# Fitting an antibody Fv to a phage head-tail adapter protein

A tryptophan, the last residue of the target chain, marks one edge of this binding site. The rest is made up of strands and loops that mix hydrophobic and charged side chains. The target is a phage head-tail adapter protein from Clostridia, possibly a single domain of it.

Target sequence: MLFKDTIELVSVITTKDEDGFPVTTEIKRQVFADKKSVRQSEFYQAALQNINLELMFDVRTVDYQEEKLLDYEGKRYKIVRTYDKDGEMTELICSRLESW

Starting Fv: VH: QVQLVQSGGEVKKPGASVKVSCKASGYTFTDYLISWVRQAPGQGLEWMGWINPNSGFTNYEQKFQGRVTMTTDTSTGTAYMELRSLTSDDTAVYYCARDIVPSDPGYPNALLGVWGQGTTVTVSS VL: DIQLTQSPDSLAVSLGERATINCKSSQSLDDVYVNDNLLAWYQQKPGQPPKLLIYWASKRFSGVPDRFSGSGSGTDFTLTISSLQAEDVAVYYCQQGLSKTVTFGGGTKVDIK

Predicted starting complex, target first:
Amino acid sequence: MLFKDTIELVSVITTKDEDGFPVTTEIKRQVFADKKSVRQSEFYQAALQNINLELMFDVRTVDYQEEKLLDYEGKRYKIVRTYDKDGEMTELICSRLESW
Amino acid sequence: QVQLVQSGGEVKKPGASVKVSCKASGYTFTDYLISWVRQAPGQGLEWMGWINPNSGFTNYEQKFQGRVTMTTDTSTGTAYMELRSLTSDDTAVYYCARDIVPSDPGYPNALLGVWGQGTTVTVSS
Amino acid sequence: DIQLTQSPDSLAVSLGERATINCKSSQSLDDVYVNDNLLAWYQQKPGQPPKLLIYWASKRFSGVPDRFSGSGSGTDFTLTISSLQAEDVAVYYCQQGLSKTVTFGGGTKVDIK
């Protein structure tokens, strides 16, 4: 299978500074991905739950470590749902996070 | 240690303005938002707005739009809040407060971690 | 606007007993970036500024006694004082930070019965 895109899977670790306040550090891992449009049935079901889906990605299951965020083309997405398609591929169902 | 020290109490007449200062120490002043919060006697906490000392951008609560100006002096690490056209309803203790995390577009967090000691402003005729 | 409703408005608790304070948000405070809820709890004693007790719904701030705990997620949050001490007489506030517009709960006064 040929992947046409890359994404950055984002996780955040939290430590404390010397005054006891939280400090966050992003960990980004670039992985190969295949970009897909949200299927009409999934978009319809998400709309019934008031969830605005935007994109889907296929990644190798071994490349996915249950991250909740990803970056693609300078935009950040929330991973709303995942599907294990066949033990080798995982489908990531994404909605866009608005920038601040 | 992170510390916010505010200017002393003030007595004002209706129609006047007040400018409260908040001197920050123990951290990089430009890295964190400063919020201003007030508390009328016997009442709860009321957020007035914040300022980003790095950019100078402000976000004011709608009730105070047009009457409040928040500024900073980065050379001294001091934040200021000026409230104009005072009425007796503005009698309160005014606090400055710093966020728990640095200001960053990826941080939607506006939780307040460090508070100044408060400045009592009394508006009476 | 995110509204926070605290309950009760006041409560009286015997020394050494449990005090429970609730805060309900008009919308979810869950945040995927920090993987937690953007809610804080404050203690305020007469004549003093508020002091941070709990951040991110359940994280105890440095120096806060372990009898203070926060719990809840989404829209429903609880501050618990497991064994009330005399120095815990205060007003307690919840605060949300999800948007760049800060909102406080109305406060809960805790007294000794």

All structures and binding changes here are computed, and none is measured in the lab. Numbering runs sequentially along each chain, rather than by an antibody scheme. Binder residues are labelled VH or VL, and unlabelled residues belong to the target. Each variant is built on and compared with the incumbent, the best design so far.

## CDR-H3 and the two ends of the site

What does VH I100L + VH V101T + VL N35D do to the starting design?

Result: Predicted affinity rises, and this variant becomes the incumbent. In CDR-L1, VL D35 replaces a hydrogen bond to K68 with a salt bridge, a plausible gain beside a lysine. In CDR-H3, VH L100 keeps P22 but loses its packing on F21, VH T101 lets go of P22, and VH Y107 gains L97. No single edit can take the credit.

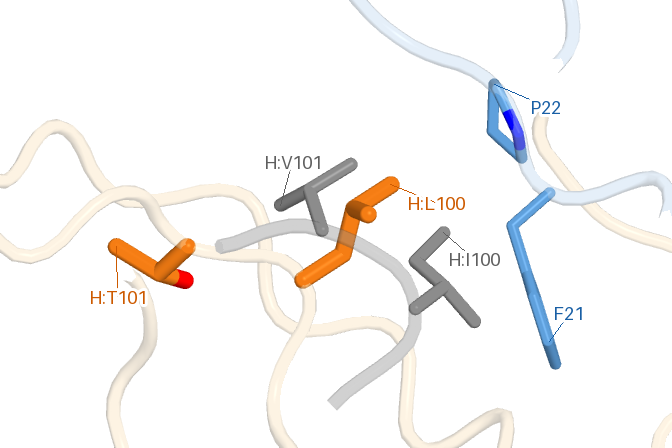
VH I100L + VH V101T beside target F21 and P22, with old side chains gray, new ones orange and target residues blue. These views use one predicted model apiece and draw its polar contacts as dashes; only those that persist from model to model count as bonds in the text.

How does VH P105E fare on its own?

Result: Predicted affinity is much lower, so the edit is dropped. The proline only grazes W100, and the glutamate variant cannot be placed reliably on the target. So light a contact does not explain the loss, although proline may help shape this version of the loop.

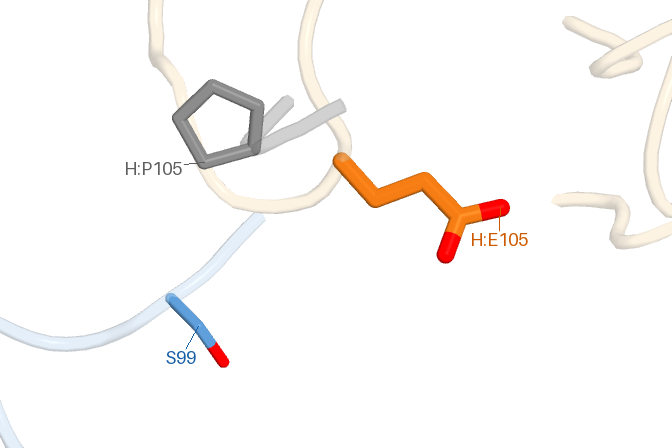
VH P105E near target S99.

What follows from VH Y107R + VL Y55F + VL F61Y + VL K100E?

Result: Predicted binding is greatly reduced, and the incumbent stays. Beforehand, VH Y107 rests on L97 and S99, VL Y55 on P22, VL F61 on G20 and F21, and VL K100 on W100. With all four altered, no dependable binding mode emerges, and the cause cannot be singled out.

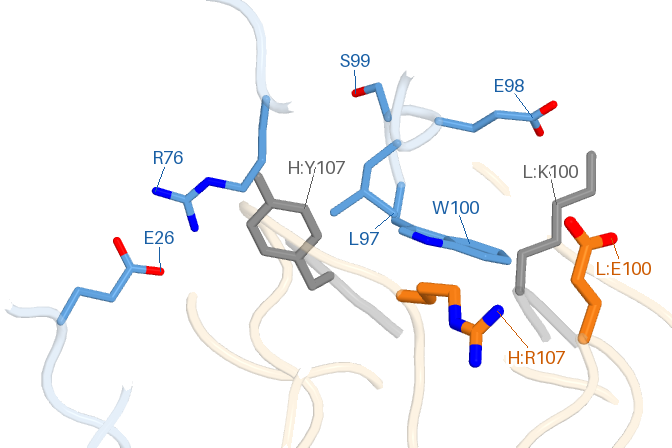
VH Y107R + VL K100E with target E26, R76 and L97 through W100.

What happens with VH S103Y + VH P105E + VH G106Y?

Result: The modelled interface improves, and all three edits carry forward. Where the serine had no lasting contact, VH Y103 packs on W100 and hydrogen-bonds to its backbone. VH E105 takes over the backbone-to-backbone bond with W100 from VH G106, while VH Y106 spreads across R76, L97, E98 and S99. VH T101 now meets P22, though VH D104 ends up near the like-charged E26.

The tyrosines probably help by covering more surface. VH P105E is deleterious alone in the predictions, so its effect appears to depend on its neighbors.

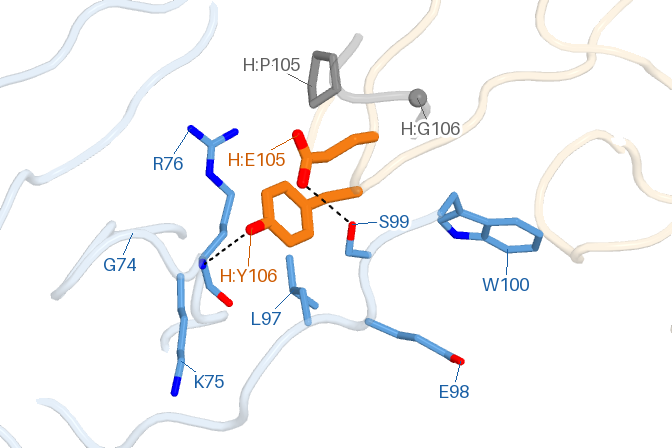
VH G106Y + VH P105E near target R76 and L97 through W100, with the old binder laid onto the new pose.

## The strands around P22 and E26

What is the effect of VH D104Y + VH V114W + VL Y33K + VL Y55V?

Result: Predicted affinity falls steeply, and the set is discarded. The variant has no trustworthy pose. It removes the acid near E26, but also the VL Y33 ring, which packs on V12, T24 and E26 and hydrogen-bonds to E26. A lysine could in principle pair with E26, yet would hardly cover the same surface. The edits also alter VH V114 against F21 and framework residue VL Y55 against P22, so the blame may be shared.

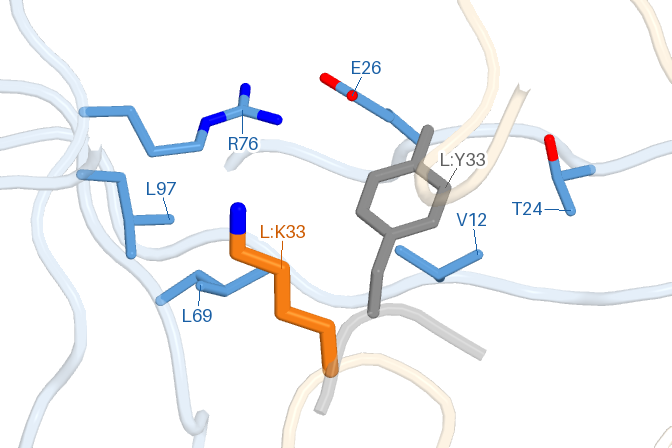
VL Y33K near target V12, T24, E26 and L69, with the variant laid onto the earlier design's pose.

Where does VH R98G + VH L100G + VH Y107W + VL D35N lead?

Result: The set is predicted to be strongly deleterious and is not kept. The complex cannot be modelled with confidence. In the incumbent, VH R98 brushes F21, VH L100 lies on F21 and P22, VH Y107 meets L69 and L97, and VL D35 pairs with K68. Two glycines may strip away packing and loosen CDR-H3, while asparagine cannot form the salt bridge.

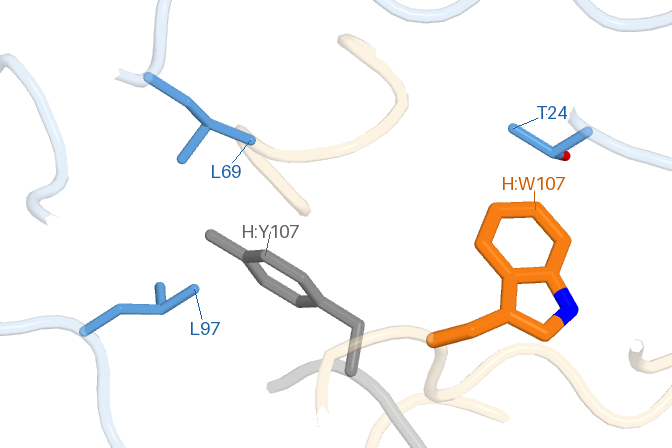
VH Y107W with target T24, L69 and L97.

How does VH D99G + VH D104N + VL D36E + VL K59N compare?

Result: Predicted affinity is higher, making this the new incumbent. Neutral VH N104 lightly touches E26 and W100, ending the close approach of two acids. The other edited positions make no persistent target contact before or after. Nearby, VH P102 gains V23 and VL Y33 gains L69, while VH Y106 loses E98. Relief of repulsion is a likely contributor, but it is not isolated.

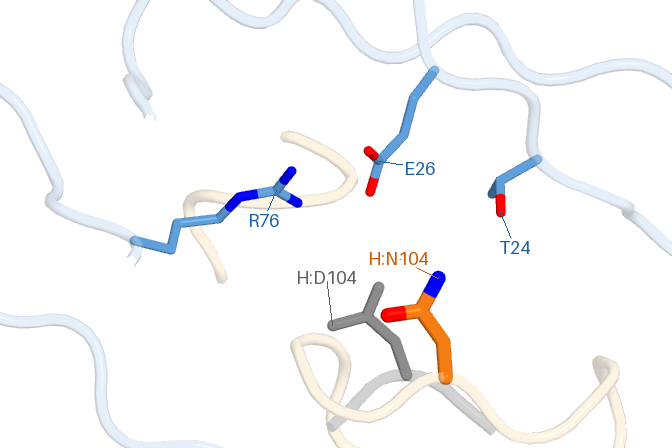
VH D104N facing target T24, E26 and R76.

What comes of VH T101A + VH N104D + VH N109D?

Result: The modelled interface deteriorates, so the incumbent holds. VH D104 again puts a negative charge beside E26, which fits the repulsion idea. However, VH A101 also retains only a trace of the threonine's contact with P22, and VH D109 loses a light touch on W100.

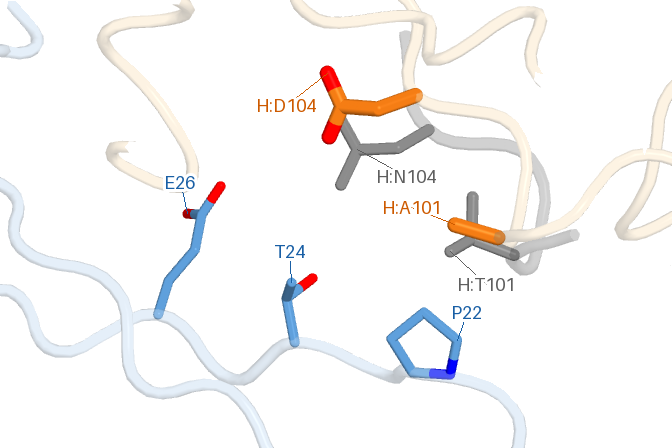
VH N104D + VH T101A with target P22, T24 and E26.

What does the single edit VL W56I do?

Result: Predicted binding is sharply reduced, and the tryptophan stays. Its broad ring in CDR-L2 packs on T14 and P22, whereas isoleucine holds no stable contact. The loss spreads to CDR-L1, where VL V32 leaves K78 and VL Y33 stops packing on T24 and E26. Hydrophobicity alone seems insufficient here, and the ring may help seat the neighboring loop.

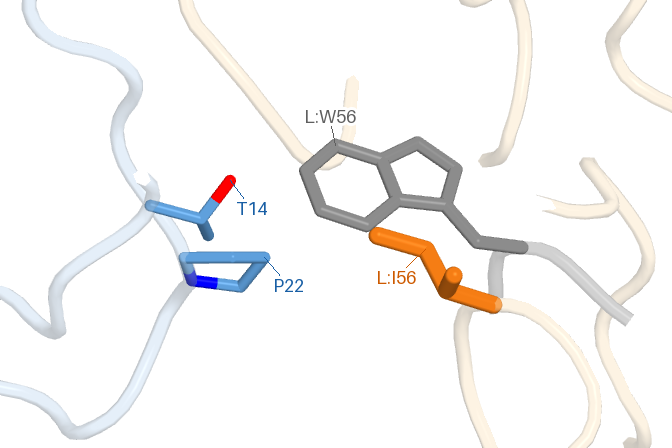
VL W56I beside target T14 and P22.

And VH N104V by itself?

Result: The edit is predicted to be neutral, and the asparagine is retained. Valine skims T24, E26 and R76, much as asparagine skims E26 and W100. This suggests that lacking a negative charge matters more here than having an amide.

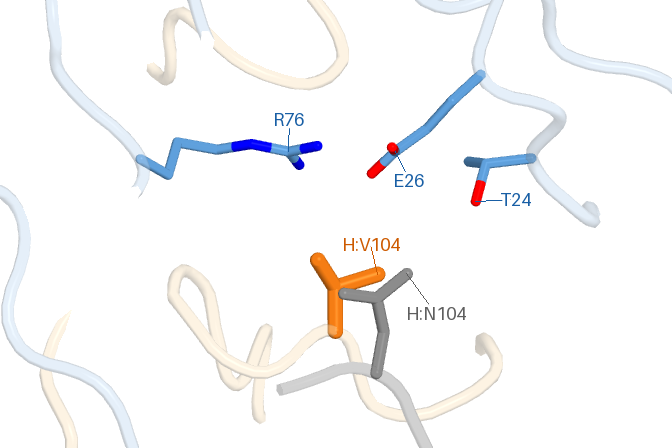
VH N104V near target T24, E26 and R76.

## The surface around L69 and L97

What is the outcome of VH E105S + VH N109F + VL V32L + VL F61V?

Result: Predicted affinity is lower, and the variant is set aside. VH S105 preserves the backbone bond to W100, but VH F109 finds no regular partner. VL L32 keeps only K68 of the valine's K68, L69 and K78, and VL V61 keeps F21 but loses G20. Thinner packing by VL is a plausible cause.

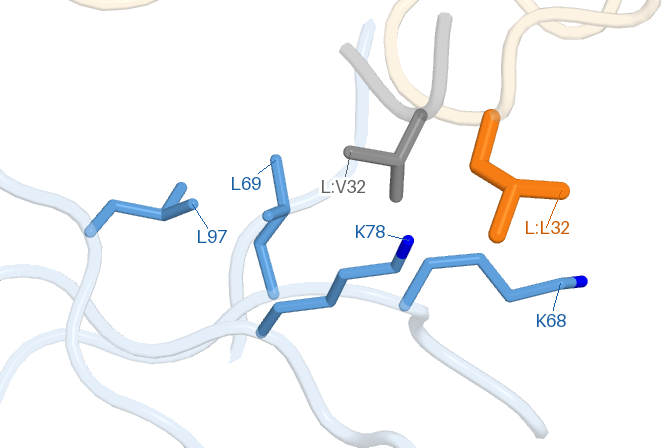
VL V32L with target K68, L69, K78 and L97.

How does the Fv respond to VH Y107L?

Result: Predicted binding is improved, and the leucine joins the incumbent. The tyrosine by now only brushes W100, and leucine brushes T24 and W100. VH E105 gains packing on S99, but it also does so in variants that bring no benefit. The edit is isolated, yet the contacts leave its advantage unexplained.

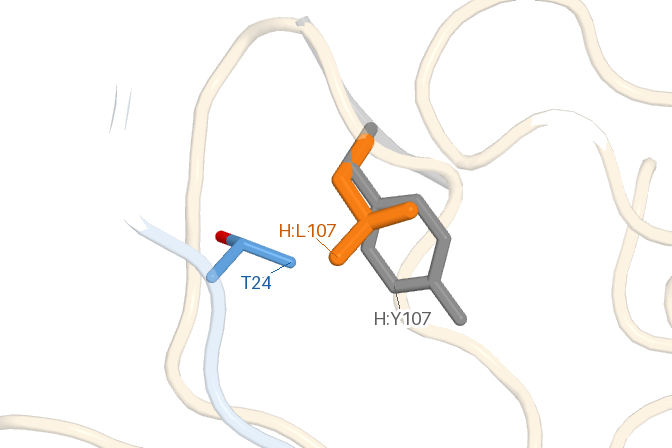
VH Y107L near target T24.

What about VH Y106G + VH G113Y + VL D35E + VL F61G?

Result: The modelled interface deteriorates badly, and none of these edits is kept. The glycines reduce packing on R76 and L97 (VH 106) and on G20 and F21 (VL 61) to glancing contacts. VL E35 keeps its charge but loses the K68 salt bridge. The pose shifts, and VH Y103 loses its bond to W100. New contacts, from VH Y113 to F21 and from VH N52 and VH F57 to W100, evidently do not compensate.

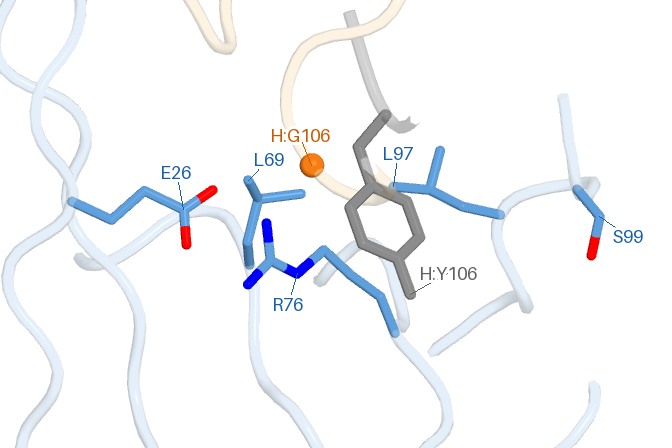
VH Y106G with target E26, L69, R76, L97 and S99.

What changes with VH T101R + VH L107R + VH N109L + VL Y33N?

Result: Predicted affinity drops a long way, leaving the incumbent in place. VL N33 gives up the tyrosine's hydrogen bond to E26 and its packing on V12, T24, E26 and L69, making only faint contacts. VH R101 loses P22, and the bond from VH Y103 to W100 disappears. VH R107 and VH L109 roughly match their predecessors' contacts, so suspicion falls mainly on VL 33 and VH 101.

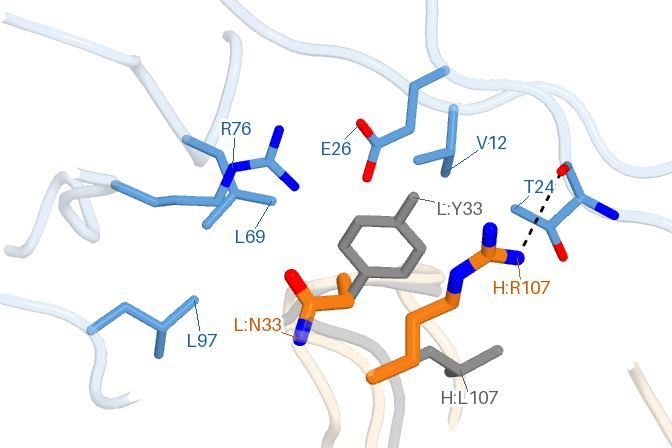
VL Y33N + VH L107R among target V12, T24, E26, L69, R76 and L97.

How does VL Y33D + VL G97V + VL K100L perform?

Result: Predicted affinity is far lower, and the set is rejected. No reliable pose is found. Aspartate removes the VL 33 ring and would probably place an acid beside E26. The CDR-L3 edits may also matter, since VL G97 grazes W100 and VL K100 packs on it.

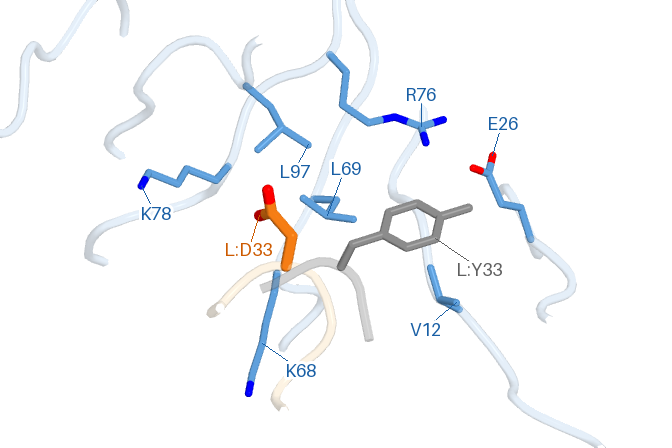
VL Y33D near target V12, E26, L69 and R76, with the variant laid onto the earlier design's pose.

What does VH G113W + VL V32Y + VL G97M produce?

Result: These edits are predicted to be highly deleterious, so the incumbent stands. VH W113 packs on F21, which the glycine merely skims, but VH V114 loses that residue. VL Y32 keeps K68 and K78 while losing L69, and VL M97 touches W100 as faintly as glycine does. VH P102 also leaves V23, and VL Y33 leaves T24. The extra bulk seems to displace existing contacts.

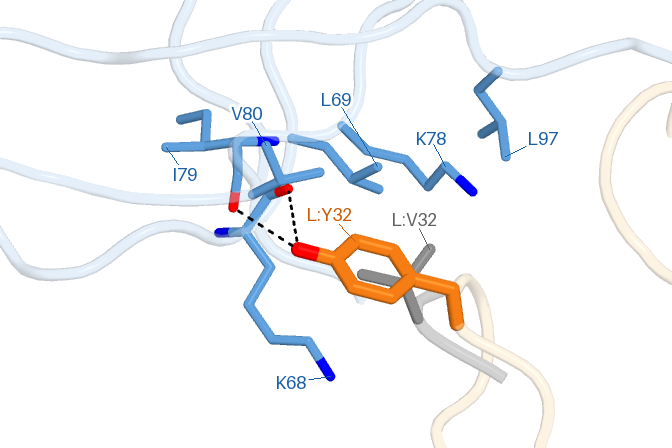
VL V32Y with target K68, L69, K78 and L97.

## The whole interface

The best design overall is the one completed by VH Y107L. It also carries VH D99G + VH I100L + VH V101T + VH S103Y + VH D104N + VH P105E + VH G106Y + VL N35D + VL D36E + VL K59N. Its interface is modelled with confidence, and its predicted binding is far better than that of the starting Fv.

Final Fv: VH: QVQLVQSGGEVKKPGASVKVSCKASGYTFTDYLISWVRQAPGQGLEWMGWINPNSGFTNYEQKFQGRVTMTTDTSTGTAYMELRSLTSDDTAVYYCARGLTPYNEYLPNALLGVWGQGTTVTVSS VL: DIQLTQSPDSLAVSLGERATINCKSSQSLDDVYVDENLLAWYQQKPGQPPKLLIYWASNRFSGVPDRFSGSGSGTDFTLTISSLQAEDVAVYYCQQGLSKTVTFGGGTKVDIK

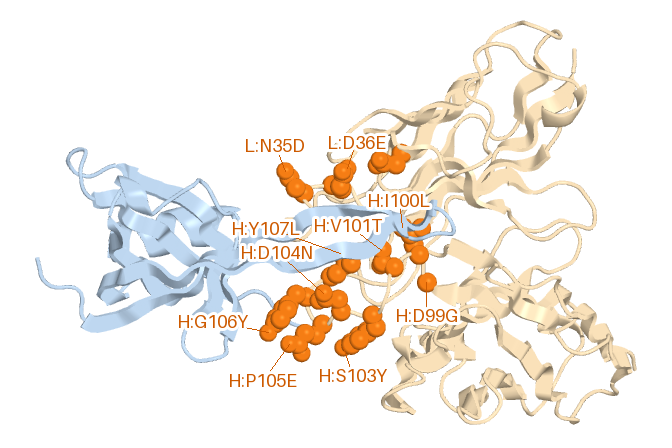
The whole final complex, with the target pale blue, the binder pale orange and side chains that differ from the start as orange spheres.

Along the strands, the predictions favor broad aromatic side chains. The clearest case is VL W56 on T14 and P22. VL Y33, covering V12, T24 and L69 while bonding to E26, also looks important, although it is only ever replaced alongside other edits. VL Y55, VL F61, VH L100, VH T101 and VH V114 complete the packing around F21 and P22.

At the C-terminal end, they favor enclosing W100 with residues such as VH W50, VH P108 and VL K100, and bonding to its backbone through VH Y103 and the main chain of VH 105. Close by, they favor tyrosine at VH 106 against R76 and L97, and leucine over tyrosine at VH 107.

Near the charged residues, the preferred pattern is aspartate at VL 35 for K68, a compact valine at VL 32, and a small uncharged residue at VH 104. The predictions argue against acids beside E26, shrinking the rings that cover the target, and combining bulkier residues at VH 113, VL 32 and VL 97.